Biochemist: Which surface does this minibinder cover? The target is a thioredoxin domain-containing protein from unclassified Elusimicrobiota, possibly just one domain of it.

Target sequence: MNLKKILIVMAVAGLAACGKPADTPAPAKRSARPGIGAPAPAIVLNTMVSGDLKALDGWEQLRGRAVVLEFWATWCDPCVESIGHLNELVDKFKGKPVAFISVTQESRSKVEKFLEDREMRGNIAADGDPAFSVFRVRGIPYTVLIDRDGVVRDITYPARVTEQRVKDLLAGGPLPPQ

Starting binder: ELEADSDGILYYDKDNGQYVLFIPDINMYILIPEDDPAAVFELVDGVLYLYYYDDDNNEKIYRIVDIRYIGQ

In silico complex, binder last:
């Protein structure tokens, strides 16, 4: 194991080395997070890299519009592989009452560099760690479908967001099982 | 060697102060803040394990088979 990997393991362990399996505390169970059927928690997006949305402070400025909210990163291969599909959805729903918002924890400059050689449509937010925290995003890719009344209707990933799924979201109410 | 639910490749994301675990079996990344109480790392006989409660509070054990930095 090279020095770099040794330093990472020591930082990750944060503990005495091997020989402590019986003394290691068990992981704590998680508190509930907002689920399907609950109002979407308010988020703040101050660093908009691309799209028509210049900032977001809560959901009021999107009143009456559904939201396809994607959480991603430039280093996340399955996230990046989904960009083409999300671009097609953005185009198909142009002029419809739905906002497409993609949020990453990464800086504006990293996102801007990533976009130099590829097209990513919709509203793209950087420095989005507060939104990750509010939605308790623990894995990516992660997609939240919010209906026109601000209610979370699905927690899923990009491949499961079909044209029909967005049409159903716009119609309102619980979404059919997939 | 303990039984694990899956293998994982552990990354450190220095810019955001978090660990990132890639799980090849499901092609997804788990984001683990450094102080996440639902994630406990344990070194057992030279093998690194992550004991983790997922969003549904299912207990998972991941065996860490490689360690990298994000962006490498």
């Amino acid at each position: 194991m090279n020095l770099k990997k040794i330093l990472i393991v020591m930082a990750v362990a944060g503990l005495a080395a091997c020989g402590k399996p019986a003394d290691t505390p068990a992981p704590a169970k998680r508190s509930a997070r907002p689920g399907i059927g609950a109002p979407a928690p308010a988020i703040v997006l101050n660093t908009m890299v691309s799209g028509d949305l210049k900032a977001l402070d809560g959901w009021e400025q999107l009143r009456g519009r559904a939201v396809v909210l994607e959480f991603w990163a430039t280093w996340c291969d399955p996230c990046v592989e989904s960009i083409g599909h999300l671009n097609e959805l953005v185009d198909k729903f142009k002029g419809k009452p739905v906002a497409f918002i993609s949020v990453t924890q990464e800086s504006r400059s990293k996102v801007e560099k990533f976009l130099e050689d590829r097209e990513m449509r919709g509203n793209i937010a950087a420095d989005g760690d507060p939104a990750f925290s509010v939605f308790r995003v623990r894995g990516i890719p992660y997609t939240v479908l919010i209906d026109r009344d601000g209610v979370v209707r699905d927690i899923t990933y990009p491949a499961r967001v079909t044209e029909q799924r967005v049409k159903d979201l716009l119609a309102g109410g619980p979404l059919p099982p997939q | 060697e303990l039984e694990a639910d899956s293998d994982g490749i552990l990354y450190y994301d220095k810019d955001n102060g978090q660990y990132v675990l890639f799980i090849p079996d499901i092609n997804m990344y788990i984001l683990i803040p450094e102080d996440d109480p639902a994630a406990v790392f344990e070194l057992v006989d030279g093998v690194l394990y992550l004991y983790y409660y997922d969003d549904d509070n299912n207990e998972k054990i991941y065996r860490i088979v490689d360690i990298r930095y994000i962006g490498q």

Structural biologist: It covers the patch around the target's Trp75, Cys76 and Pro78, the loop from Arg138 to Ile140, and a flexible-looking stretch around Pro27 to Arg33. The binder's third strand lies along that loop, and its fifth strand follows the stretch. All structures and changes in binding here are computed, with none measured.

Biochemist: What does the first step, N27E+I70V, do?

Structural biologist: Predicted binding is weaker. The binder's Asn27 rests against the target's Pro78, and glutamate there brings a negative charge close to the target's Glu81. Val70 keeps the loop contact that isoleucine makes with the target's Trp75. Repulsion is the likelier cause, though the swaps come together. The starting design remains the parent, the best so far, on which each step builds.

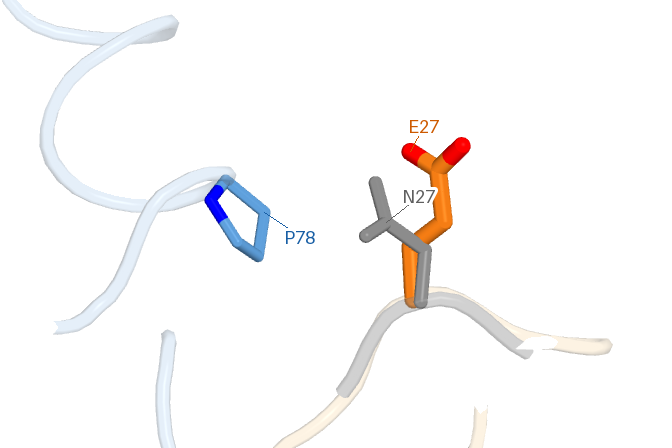
N27E beside the target's Pro78, with the old side chain gray, the new one orange and target residues blue. Each close-up shows one of several predicted models, with close polar atoms joined by dashes; some don't hold up in repeat predictions, and the text doesn't count them.

Biochemist: What about A38V+F41L+E42D+V44T?

Structural biologist: Predicted binding is about the same, so the parent stays. The pose shifts, and in the fourth strand Leu41 gains the target's Val9 and Met10. However, Val38 only grazes the target's Arg30, and the shorter Asp42 loses its packing on the target's Pro21 and Thr24. Position 44 stays clear. Gains and losses may cancel.

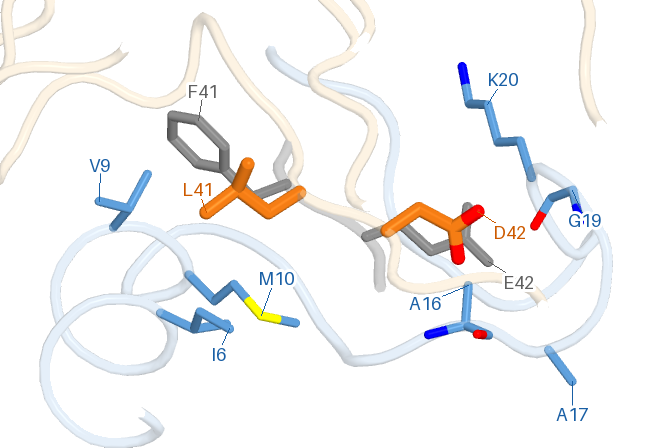
E42D and F41L near the target's Val9, Met10, Gly19 and Lys20, with the old binder laid onto the new pose.

Biochemist: And D45E+Y69P?

Structural biologist: The modelled interface holds level, and neither swap is kept. Binder positions 45, in a loop, and 69, in the last strand, lack steady target contacts before and after, which probably explains it.

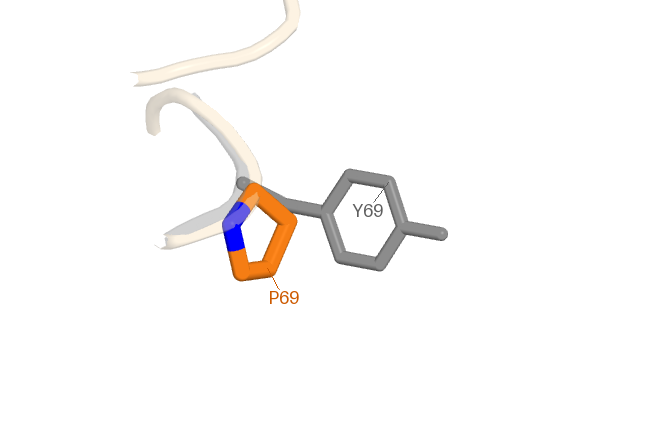
Y69P, with the old binder laid onto the new pose and no target residue close enough to draw.

Biochemist: How does Y29M+P37L+N57D+Y69W fare?

Structural biologist: The modelled interface deteriorates, and the parent stands. Met29 keeps the tyrosine's partners, Leu37 keeps its backbone bond to the target's Ala28, and Trp69 gains the target's Lys4. The clearest loss is in the sixth strand, where Asn57 packs against the target's Lys29 and Arg30 and donates a hydrogen bond to the Arg30 backbone. Aspartate cannot be that donor and barely reaches Lys29, making it a plausible culprit.

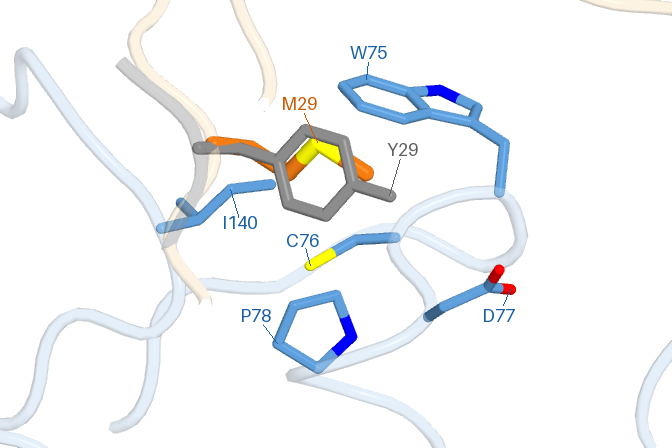
Y29M among the target's Trp75, Cys76, Pro78 and Ile140.

Biochemist: What happens with N16K+Q18R?

Structural biologist: Predicted binding is stronger, and this becomes the parent. In a binder loop, Asn16 only brushes the target's Gln105. With the pose shifted, the longer lysine lies against Gln105, hydrogen-bonds to its backbone and forms a salt bridge with the target's Asp129. Arg18, in the second strand, preserves glutamine's hydrogen bond to Gln105. The new contacts point to lysine, but neither swap is tested alone.

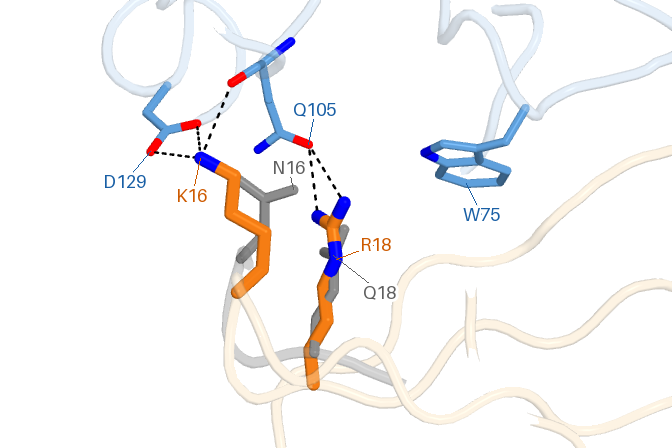
N16K and Q18R near the target's Trp75, Gln105 and Asp129.

Biochemist: Where does K16I+M28I+D36S+V40I lead?

Structural biologist: To far weaker predicted binding, with no reliable placement of the binder, so the swaps are dropped. Isoleucine cannot supply Lys16's polar bonds, and serine lacks the charge that pairs Asp36 with the target's Arg30. In the parent, Met28 grazes the target's Ile140 and Val40 rests on its Pro27. Lost charge pairs may matter, but there are no trustworthy new contacts to judge by.

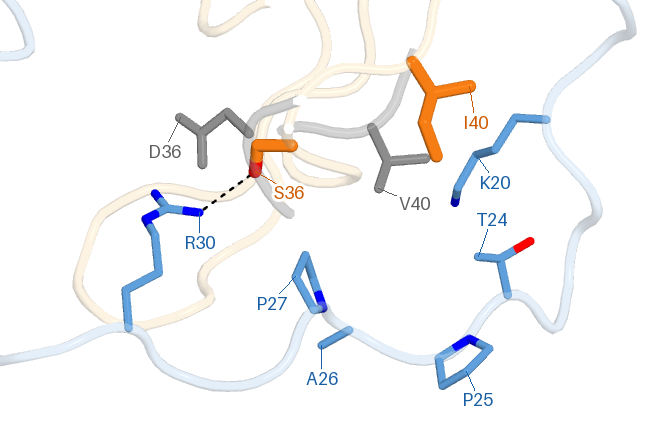
V40I and D36S near the target's Thr24, Pro27 and Arg30.

Biochemist: What comes of I30W+D36Q+A39I+N57E?

Structural biologist: The modelled interface deteriorates, leaving the parent in place. Trp30 gains packing against the target's Arg138, and Ile39 is marginal, like the alanine. But Gln36 and Glu57 both let go of the target's Arg30, and as the pose shifts, binder residues 37, 38 and 40 lose the same stretch. Apparently an acid near basic residues does not necessarily replace a well-placed amide.

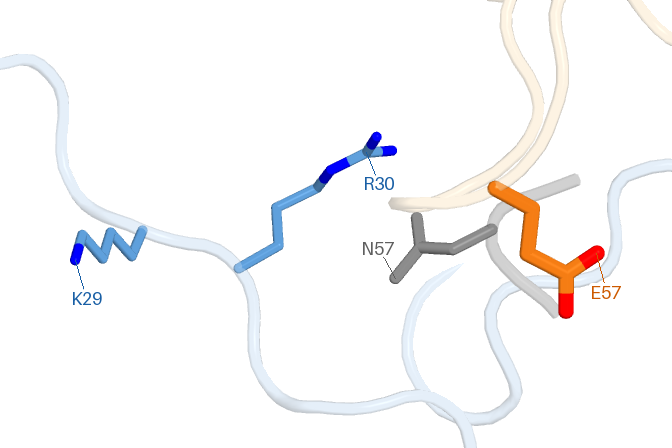
N57E beside the target's Lys29 and Arg30.

Biochemist: And the pair N27Y+A38S?

Structural biologist: There is little change in predicted binding, and the parent carries on. Tyr27 keeps the target's Pro78 and adds packing and a hydrogen bond with Glu81, a sensible partner for a neutral donor. Meanwhile the pose moves, Ser38 leaves the target's Arg30, and the binder's Asp36, Pro37 and Val40 lose their contacts. One region may be compensating for the other.

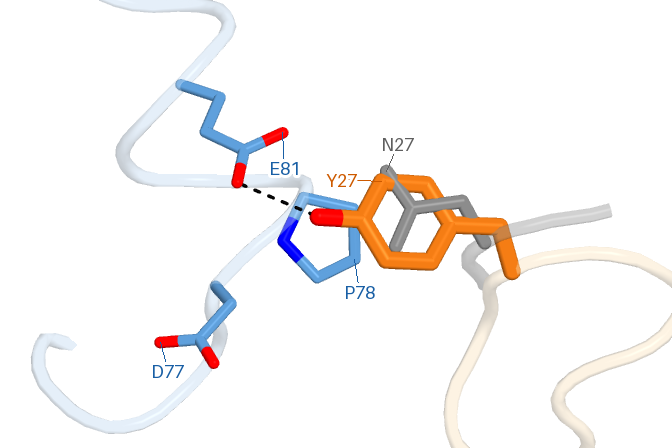
N27Y beside the target's Asp77, Pro78 and Glu81.

Biochemist: What does R18S+E34V+L43F+D66L give?

Structural biologist: Predicted binding is much weaker, without a dependable pose, and the set is discarded. Of these binder residues, only Arg18 has a steady contact in the parent, with the target's Gln105, and serine may be too short for it. Replacing two acids with hydrophobic side chains could also disturb the binder itself.

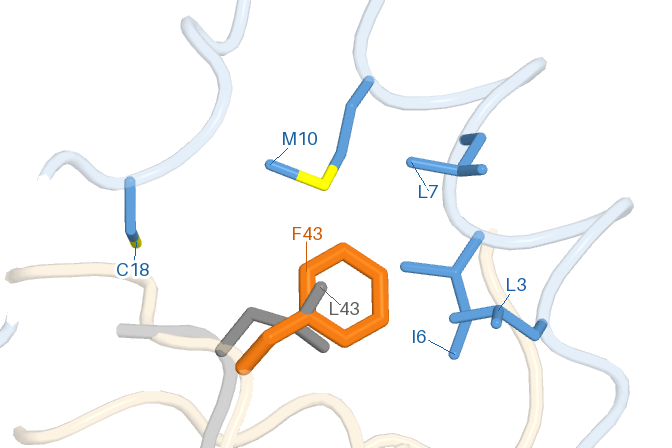
L43F near the target's Leu3, Ile6 and Met10, with the variant laid onto the parent's pose.

Biochemist: How about Y12M+Y19W+L48E+Y69S?

Structural biologist: The modelled interface is essentially unchanged, so none is adopted. All four binder positions lack steady contacts in the parent. Trp19 now reaches the target's Ile8 and Glu48 skims its Val9, while Met12 and Ser69 stay clear. Extra contact with this hydrophobic N-terminal segment seems to add little.

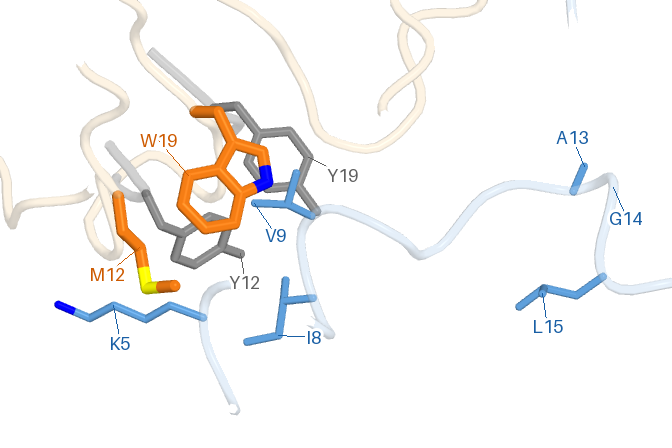
Y19W and Y12M near the target's Lys5, Ile8 and Val9.

Biochemist: What is the effect of V40R+Y51F?

Structural biologist: Predicted binding stays about level, and the parent is retained. Arg40 keeps valine's contact with the target's Pro27, adding packing on Thr24 and a hydrogen bond to the Pro25 backbone. The contacts don't explain why that brings no gain. Phe51, in the fifth strand, meets Pro27 as tyrosine does, suggesting that the hydroxyl is dispensable.

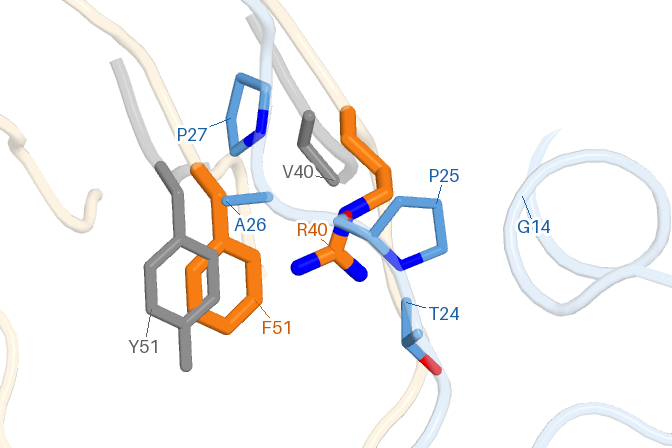
V40R and Y51F near the target's Thr24, Pro25 and Pro27.

Biochemist: And Y12L+R18A+V20E+Y69Q?

Structural biologist: The modelled interface deteriorates sharply, leaving no credible pose, so the parent stays. Alanine cannot make Arg18's hydrogen bond to the target's Gln105, and glutamate puts a charge where Val20 lies against the target's Trp75. Either change in the second strand could be costly. Binder positions 12 and 69 have no steady contacts to lose.

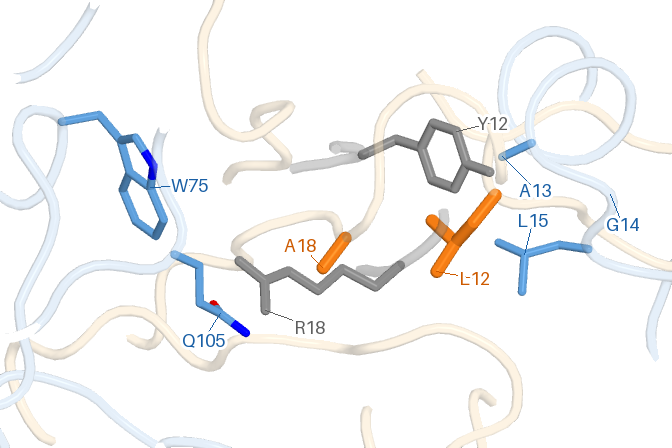
Y12L and R18A with the target's Ala13, Leu15, Trp75 and Gln105, the variant laid onto the parent's pose.

Biochemist: What follows from I30L+L43E+Y51F+I67Q?

Structural biologist: Predicted binding is stronger, and all four swaps pass into the new parent. The contacts at these positions don't explain it. Leu30 grazes the target's Arg138 and Gly139 as isoleucine does, Glu43 has no steady partner, and Phe51 stays on the target's Pro27. Position 67 trades a faint touch on the target's Lys5 for one on Leu3. No single swap can take the credit.

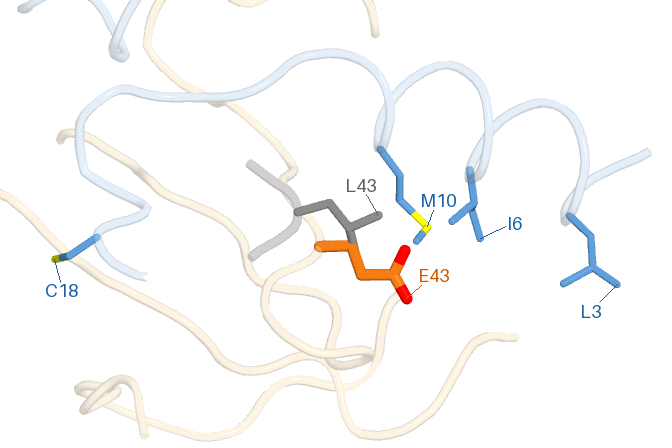
L43E near the target's Leu3, Ile6, Met10 and Cys18.

Biochemist: How does L30E+E34Y+V40Y+F51V turn out?

Structural biologist: It gives weaker predicted binding and is set aside. Tyr34 loses the salt bridge that Glu34 makes with the target's Lys5 in this parent. Tyr40 and the smaller Val51 both leave the target's Pro27, while Glu30 remains marginal. The pose shifts, also separating the binder's Asp15 from the target's Lys110. Uncovering Pro27 and breaking charge pairs probably both contribute.

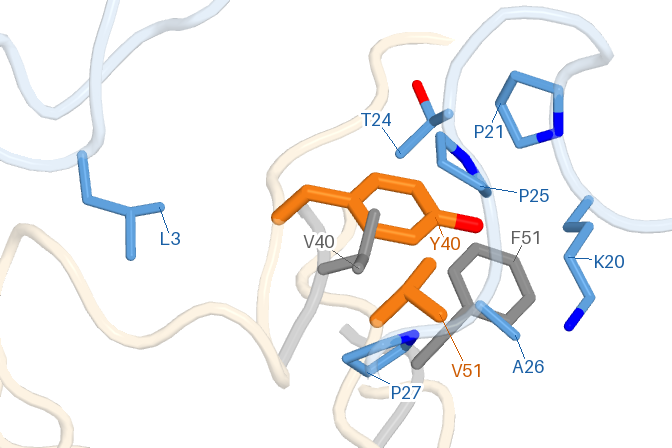
V40Y and F51V near the target's Lys20, Thr24 and Pro27.

Biochemist: What about N27Y+E42K+Q67I+R68G?

Structural biologist: The modelled interface is no better or worse, so the parent holds. In a shifted pose, Tyr27 again hydrogen-bonds to the target's Glu81. Lys42 meets the target's Thr24, Ile67 settles against its Lys5, Ile6 and Val9, and position 68 stays clear. Why the added contacts bring no benefit is unclear.

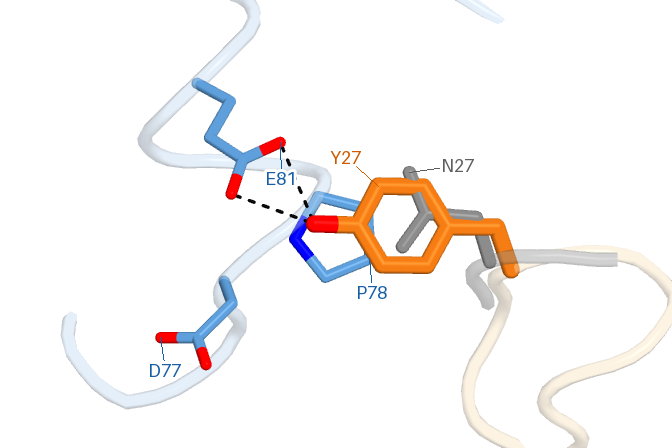
N27Y with the target's Asp77, Pro78 and Glu81.

Biochemist: And Y19I+D54Q?

Structural biologist: Predicted binding is weaker, and both swaps are dropped. Ile19 loses tyrosine's slight touch on the target's Lys5. Asp54 skims the target's Arg30, whereas Gln54 bonds through its backbone to the target's Arg138. The pose shifts, and the binder's Pro37, Ala38 and Val40 lose the target's Ala28, Arg30 and Pro27. Removing an acid beside this basic stretch may loosen it.

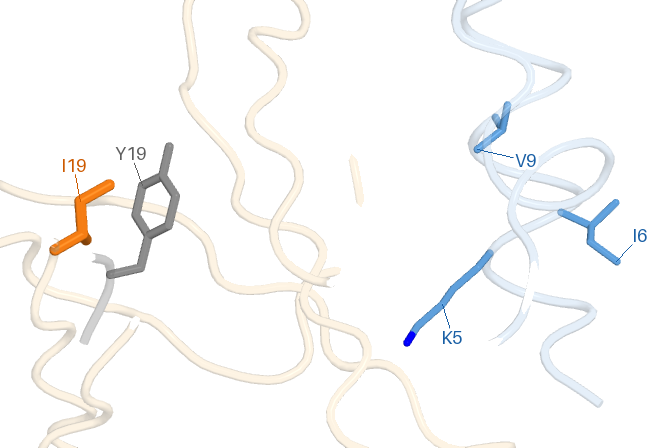
Y19I near the target's Lys5, Ile6 and Val9.

Biochemist: Which design comes out best overall?

Structural biologist: The one carrying N16K+Q18R+I30L+L43E+Y51F+I67Q. Its modelled interface is confident, and its predicted binding is far stronger than the starting design's.

Final binder: ELEADSDGILYYDKDKGRYVLFIPDINMYLLIPEDDPAAVFEEVDGVLYLFYYDDDNNEKIYRIVDQRYIGQ

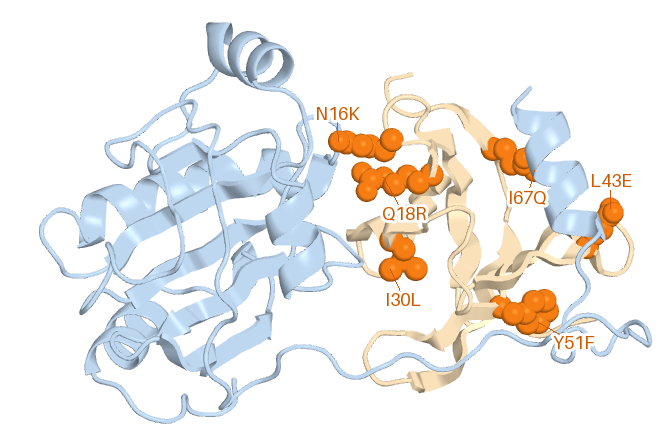
The final complex, with the target pale blue, the binder pale orange and side chains that differ from the start as orange spheres.

Biochemist: So what does this target want from a binder?

Structural biologist: The predictions favor a hydrophobic centre, with the binder's Val20, Tyr29, Leu31 and Ile70 against the target's Trp75, and residues 29 and 31 making backbone bonds to the target's Ile140 and Arg138. Beside it, they favor long, positive hydrogen-bond donors at binder positions 16 and 18, facing the target's Gln105 and Asp129, and Asp15 opposite its Lys110.

Along the target's Pro27 to Arg33, the favored binder has aromatic rings at 51 to 53, Val40 against the proline, Asp36 and Asp55 paired with arginines, and a neutral amide at 57.

The predictions argue against acids at binder positions 20, 27 and 57, short side chains at 18, and losing Lys16 or the ring at 51, though each warning comes from combined swaps. Simply adding contacts with the target's N-terminal segment brings no clear predicted gain.